# Mutating a nanobody against the KH-like domain of GTPase Der

The target was the KH-like domain of GTPase Der from Moorella thermoacetica.

Target sequence: RRVATGTLNAVVREAVLLTPPPSVKGQEVKIYYATQVKVKPPTFVFFTNRPEGVHFSYQRYLENQLRQAFGFEGTPIRLIFRRGR

Starting nanobody, numbered sequentially rather than by an antibody scheme: ELQLVESGGGLVQAGGSLTVSCAASGSIADIDLMGWSRQAPGKERELVAEILSDGDANYADTVKGRFTISRDNAKNTLYLQMNSLKPEDTAMYYCAALTVGDDGTDATDYWGQGTQVTVSG

Structure prediction before any mutation:
């Protein structure tokens, strides 16, 4: 299943507003946007100012938000964080 | 190593059109995501447009309806057609490519050096 980028980002923006990423070493972590680059397995790239600063617990939070919004139950999904904007 | 080289930038009057191109040194057919970003003086770099390997495209709100991204896999070239240009579109335009492995492999980024677009008037 491919999720349209606009729909994906509506969900991601809501998730980030509800639970912002923790700061790392006093630096704010920002998630700029995401896009789905593969379908098998569903693979989502999140563009951020600090890819190394997105803690595993926050990555799991984002994964759960994607599963809750789009299903993917029982399907491995892959999250990749890259420096961007 | 894939190399990306932008071209086609220049000076253009407000309301005009310009096409910038990004030539890749190798095949782009298997590249998962390609796109254009821009950076104006004193501003952070921002996404302009991106296109997936299947042709699905996404645009920044500031350029929707005016810009069109396309890729030509036979020529290994990415294009950005810019219409109805405004002075605020003045920036260095960068081509980027991203490949993602099929199983636990991380992503690989490629960036060009940029081409300057200046919109006067």
């Amino acid at each position: 299943r491919r999720v349209a980028t606009g729909t994906l980002n509506a969900v991601v923006r809501e998730a980030v507003l509800l639970t912002p990423p923790p700061s790392v070493k006093g630096q704010e972590v920002k998630i700029y946007y995401a896009t789905q680059v593969k379908v098998k397995p569903p693979t989502f790239v999140f563009f951020t100012n600090r890819p190394e600063g997105v803690h595993f617990s926050y990555q799991r939070y984002l994964e759960n938000q994607l599963r809750q919004a789009f299903g993917f139950e029982g399907t491995p999904i892959r999250l990749i964080f890259r420096r961007g904007r | 190593e894939l190399q990306l080289v932008e071209s086609g930038g220049g000076l253009v009057q407000a309301g005009g059109s310009l096409t910038v191109s990004c030539a890749a040194s190798g095949s782009i057919a298997d590249i998962d995501l390609m796109g254009w970003s821009r950076q104006a003086p004193g501003k952070e770099r921002e996404l302009v447009a991106e296109i997936l390997s299947d042709g699905d495209a996404n645009y920044a709100d500031t350029v929707k309806g005016r810009f069109t991204i396309s890729r030509d896999n036979a020529k290994n070239t990415l294009y950005l057609q810019m219409n109805s240009l405004k002075p605020e579109d003045t920036a260095m335009y960068y081509c980027a490519a991203l490949t993602v492995g099929d199983d636990g492999t991380d992503a690989t980024d490629y960036w060009g050096q940029g081409t300057q677009v200046t919109v006067s008037g």

All structures and binding outcomes here were computed, and none was measured.

## 1. Gly101Thr

The first candidate carried Gly101Thr in the binder's CDR3, where glycine only grazed the target's Lys38. Our model estimated that the mutation boosted binding slightly. Threonine also just brushed Lys38, and binder Val100 lost its packing against target Ile80, so the contacts did not explain the gain. This candidate became the running best.

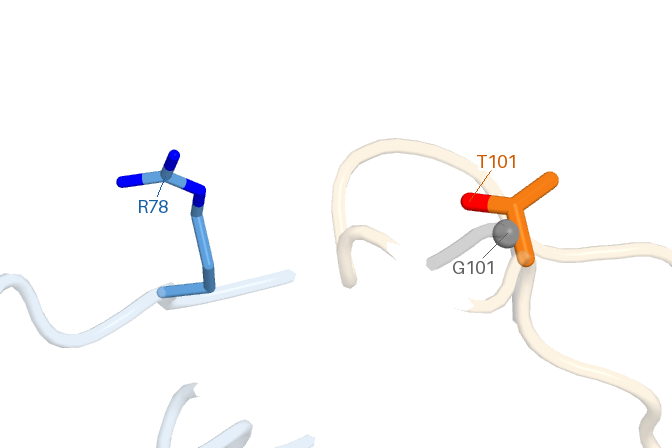
Gly101Thr near target Arg78, with the old residue in gray, the new one in orange and the target in blue. Throughout, dashed lines are the polar contacts of just the one model drawn; a bond that most other predictions lack is treated as absent in the text.

## 2. Gly104Thr

Gly104Thr replaced a CDR3 glycine in faint contact with the target's Thr43, Arg78 and Ile80. In the prediction, this variant seemed to bind about as strongly as the running best. Thr104 made a backbone hydrogen bond to target Arg78, but packing lost by binder Leu33, Leu52 and Val100 may have offset it. The mutation was not kept.

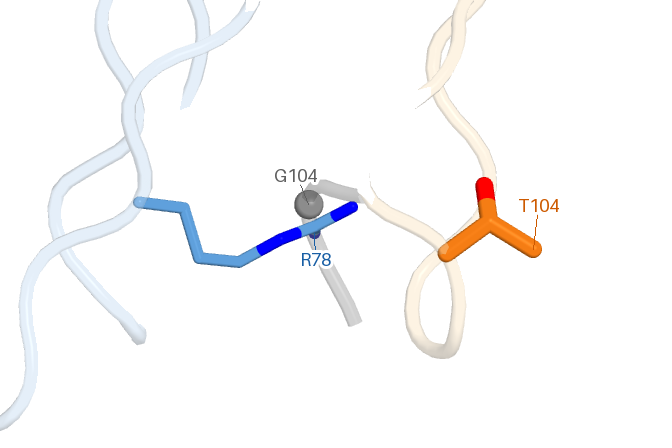
Gly104Thr beside target Arg78, with the old binder overlaid on the new pose.

## 3. Ser53Gly

Ser53Gly removed a CDR2 side chain that had no lasting contact with the target. With it in place, the binder was predicted to underperform the running best. Glycine made no stable contact either, leaving no direct explanation, although its flexibility may have loosened the loop. Serine stayed.

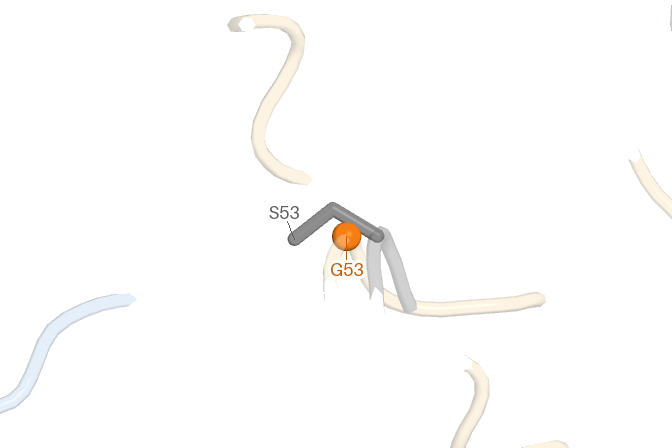
Ser53Gly, with no target residue near enough to show.

## 4. Asp106Val

Asp106Val put a hydrophobic side chain in place of a CDR3 aspartate that lightly touched target Ile80. In short, the prediction was likely no change in binding. Valine found no steady partner, suggesting that this position contributed little in this design. The running best was unchanged.

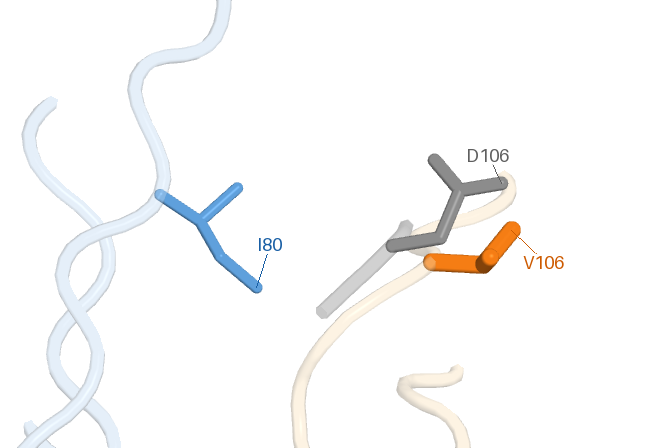
Asp106Val beside target Ile80.

## 5. Asp54Trp and Gly104Trp

This candidate combined Asp54Trp in CDR2 with Gly104Trp in CDR3. The aspartate had formed a salt bridge with target Arg2, while the glycine had skimmed target Thr43, Arg78 and Ile80. The computed result was a better binder.

Trp54 lay against the target's Arg2, Gln36, Val37, Lys38 and Val39, and Trp104 rested on its Pro41. Broad indole rings can cover both hydrophobic residues and the aliphatic stems of charged ones, which plausibly helped, though this comparison could not divide the credit. Both mutations joined Thr101 in the running best.

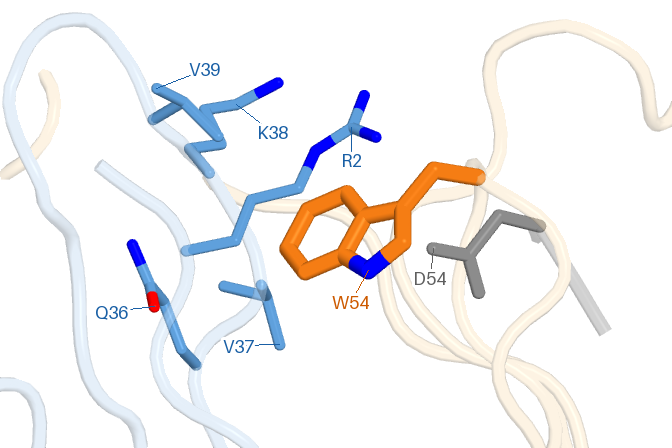
Asp54Trp with target Arg2, Gln36, Val37, Lys38 and Val39.

## 6. Asp106Ser

Asp106Ser changed a CDR3 aspartate that by now formed a salt bridge with target Arg82. Next to the running best, the variant was predicted to bind worse. Serine only grazed target Ile80 and Arg82, and binder Leu33 and Leu98 lost packing. The missing charge pair was a likely cause, and would explain why valine had been tolerated before that bridge existed. Aspartate was retained.

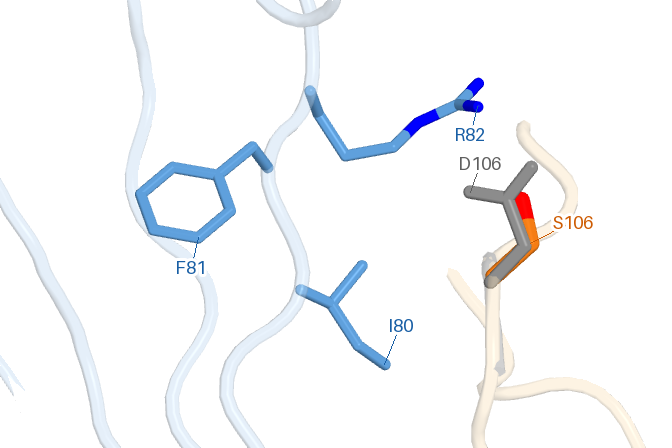
Asp106Ser with target Ile80, Phe81 and Arg82.

## 7. Trp54Tyr and Ala107Tyr

Trp54Tyr altered the CDR2 ring covering target Arg2 and Gln36 through Val39. Ala107Tyr enlarged a CDR3 residue that sat against target Arg82 and made a backbone hydrogen bond to it. Our model estimated that the pair diminished binding.

Tyr54 packed only against target Arg2, adding a hydrogen bond to the backbone of target Gln36. Tyr107 leaned on target Ile80 and Arg82 without the backbone bond, and binder Asp106 lost its salt bridge. Either mutation could have been responsible, and neither was kept.

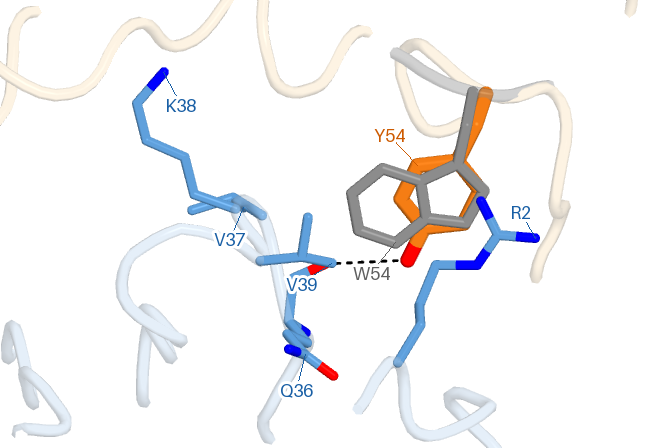
Trp54Tyr with target Arg2 and Gln36 through Val39.

## 8. Glu50Ile and Ala107Leu

Glu50Ile replaced a CDR2 glutamate that touched and hydrogen-bonded to target Tyr33, and Ala107Leu replaced the CDR3 alanine against target Arg82. The modelled variant seemed to bind about as strongly as the running best.

Ile50 packed against target Tyr33 and Thr35, while Leu107 kept both interactions with target Arg82 and reached target Val45. The loss of the glutamate's hydrogen bond, and of packing by binder Leu33 and Leu47, may have cancelled these gains. Neither mutation was carried forward.

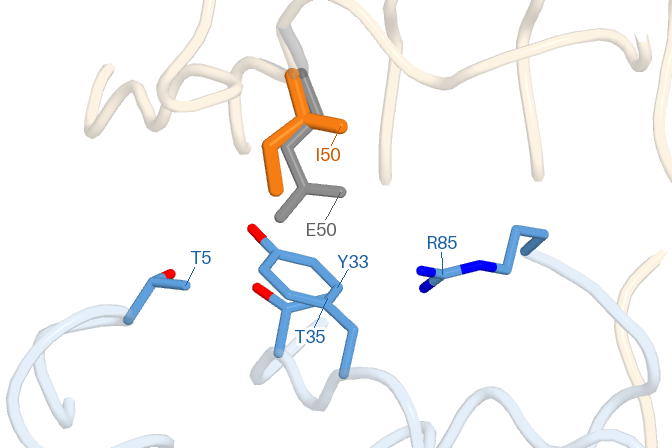
Glu50Ile with target Thr5, Tyr33, Thr35 and Arg85.

## 9. Leu33Met and Asp109Gln

Leu33Met changed a CDR1 leucine resting on target Val37 and Phe47, and Asp109Gln changed a CDR3 aspartate salt-bridged to target Arg82. With both in place, the binder matched the running best in predicted binding.

Methionine held on to target Phe47 alone, and glutamine only brushed target Phe47, Arg82 and Arg83. The lost contacts were perhaps dispensable, or were offset as binder Arg45 and Trp111 settled against target Arg85. The running best stood.

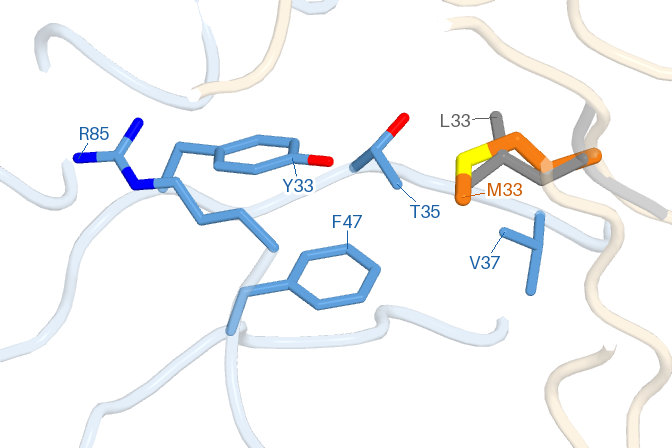
Leu33Met with target Tyr33, Thr35, Val37, Phe47 and Arg85.

## 10. Gly35Gln and Trp54Gln

Gly35Gln added a side chain at a CDR1 position with no stable target contact, while Trp54Gln replaced the CDR2 ring over target Arg2 and Gln36 through Val39. The prediction, in brief, was probably worse binding.

Gln35 hydrogen-bonded to target Tyr33, but binder Glu50 lost its own bond to that residue. Gln54 reached only target Arg2. Trading one hydrogen bond for another may not have made up for the smaller covered surface. Both mutations were dropped.

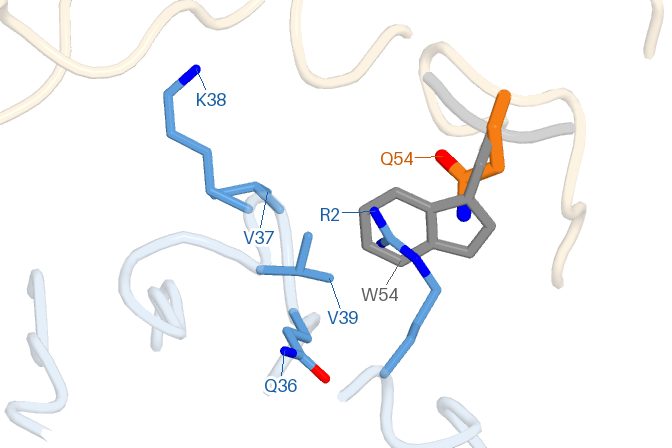
Trp54Gln with target Arg2 and Gln36 through Val39.

## 11. Thr105Leu

Thr105Leu replaced a CDR3 threonine in marginal contact with target Ile80. The model's verdict was a worse binder. Leucine packed against target Arg78, which also gained a backbone hydrogen bond from binder Thr101 and a salt bridge from binder Asp102. However, binder Leu33 and Leu98 left target Phe47, and binder Trp104 left target Pro41. Those hydrophobic contacts may have been worth more than the new ones. Threonine stayed.

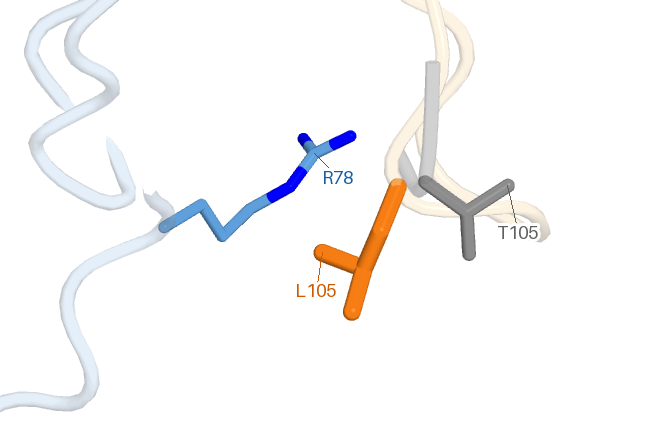
Thr105Leu beside target Arg78.

## 12. Trp54Asp

Trp54Asp restored the starting CDR2 residue where tryptophan had spanned target Arg2 and Gln36 through Val39. Compared with the running best, the variant was expected to bind worse. Aspartate recovered its salt bridge to target Arg2 but gave up the broad packing. As a single mutation, it showed that Trp54 mattered to the prediction in its own right, probably because covering this patch outweighed pairing a charge. Tryptophan was retained.

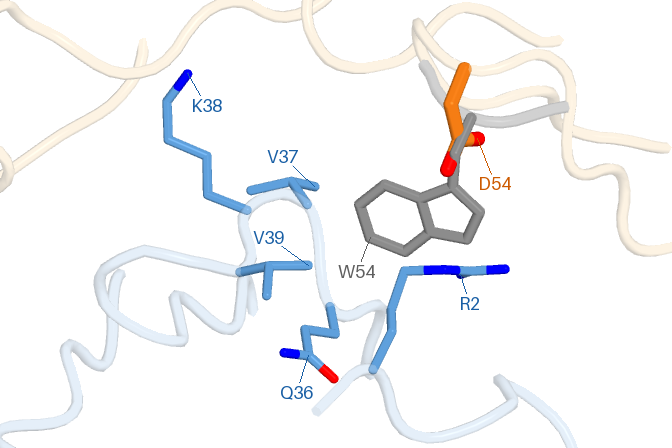
Trp54Asp with target Arg2 and Gln36 through Val39.

## 13. Ala107Glu

Ala107Glu introduced an acid where the CDR3 alanine packed against target Arg82 and bonded to it through the backbone. Our model estimated that this weakened binding. Glutamate formed no steady target contact, even with that arginine, and binder Asp32, Leu33 and Trp104 lost packing. Another negative charge near binder Asp106 and Asp109 may have displaced the loop. Size alone seemed a weaker explanation, since leucine had fitted in candidate 8. Alanine stayed.

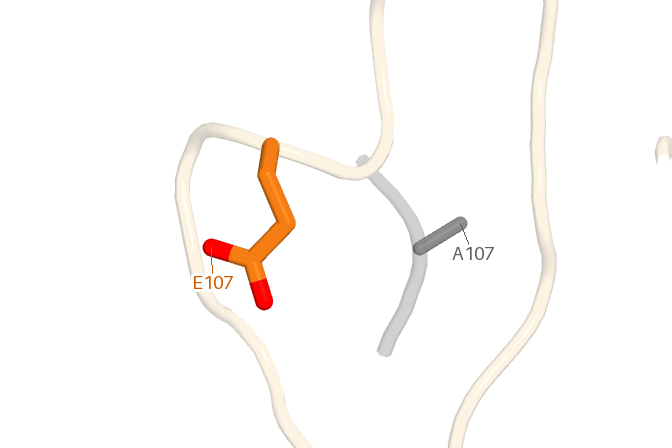
Ala107Glu, with the old binder overlaid on the new pose and no target residue near enough to show.

## 14. Trp54Tyr

Trp54Tyr, this time alone, put a smaller aromatic ring at the CDR2 position covering target Arg2 and Gln36 through Val39. As modelled, the variant seemed to bind less strongly than the running best. Tyrosine packed only against target Arg2, suggesting that the patch needed the full breadth of an indole. The mutation was not kept.

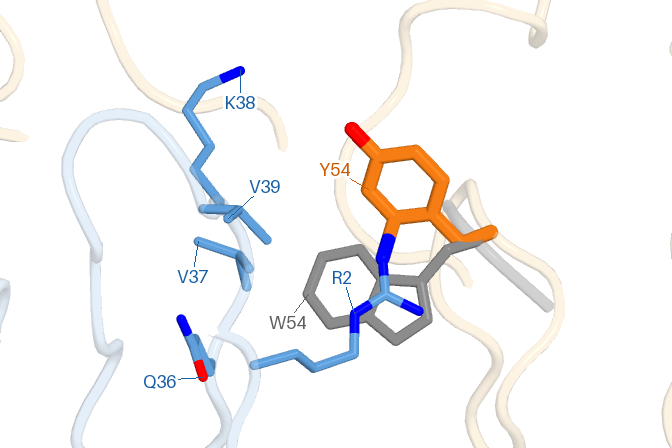
Trp54Tyr with target Arg2, Gln36, Val37, Lys38 and Val39.

## 15. Asp103Ser

Asp103Ser replaced a CDR3 aspartate that had no consistent contact with the target. With serine in place, the binder was predicted to outperform the running best.

Binder Ser103 and Thr101 both formed backbone hydrogen bonds to target Arg78. Binder Val100 also packed against that arginine, and binder Trp104 reached target Pro76. The small neutral residue probably let the loop sit closer to the target's strand. The mutation was carried forward.

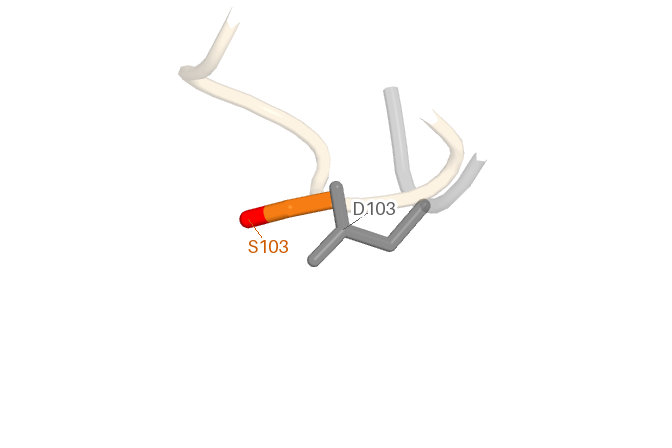
Asp103Ser, with no target residue near enough to show.

## 16. Asp109Asn

Asp109Asn neutralized a CDR3 aspartate that formed a salt bridge with target Arg82. In short, the model pointed to no change in binding. Asparagine hydrogen-bonded to the same arginine. Together with candidate 9, this suggested that the position did not need a charge. The running best was unchanged.

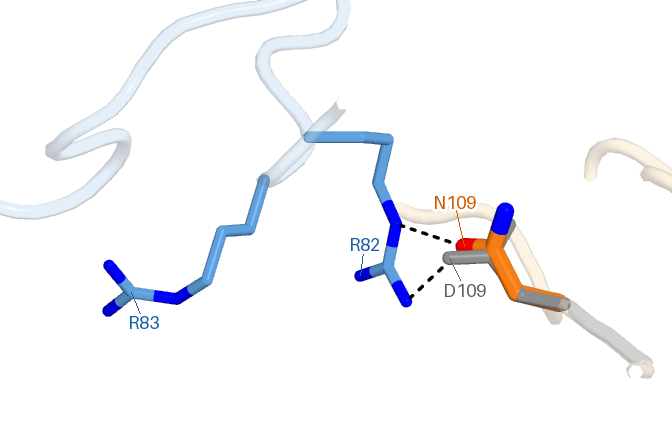
Asp109Asn with target Arg82 and Arg83.

## The final design

The overall best was candidate 15, carrying Asp54Trp, Gly101Thr, Asp103Ser and Gly104Trp. It was predicted to bind far better than the starting nanobody, with moderate confidence in the modelled interface.

Final sequence: ELQLVESGGGLVQAGGSLTVSCAASGSIADIDLMGWSRQAPGKERELVAEILSWGDANYADTVKGRFTISRDNAKNTLYLQMNSLKPEDTAMYYCAALTVTDSWTDATDYWGQGTQVTVSG

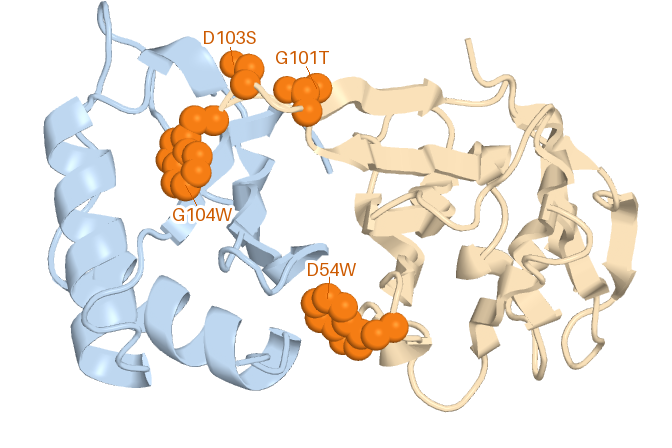
The final complex, with the target in pale blue, the binder in pale orange and side chains that differ from the start as orange spheres.

## What the target wanted from a binder

The predictions favored tryptophan at binder position 54, spread across target Arg2 and Gln36 through Val39. Aspartate and tyrosine each fell short there.

In CDR3, they favored a loop lying against target Arg78, with threonine at 101 and a small neutral serine at 103 making backbone hydrogen bonds. Binder Trp104 covered target Pro41 and Pro76 through Arg78, although its own benefit was never isolated. Around target Arg82, the preference was for an acid at binder position 106 and an uncharged residue at 107 that preserved the backbone bond, while 109 tolerated neutral amides.

Binder Leu33 and Leu98 supplied hydrophobic packing on target Phe47, binder Asp32 paired with target Lys38, and binder Glu50 hydrogen-bonded to target Tyr33 and Thr35, though none was mutated alone. The predictions disfavored glycine at binder position 53, leucine at 105 and glutamate at 107, and gave little reason to pursue new contacts at the expense of the packing on target Phe47.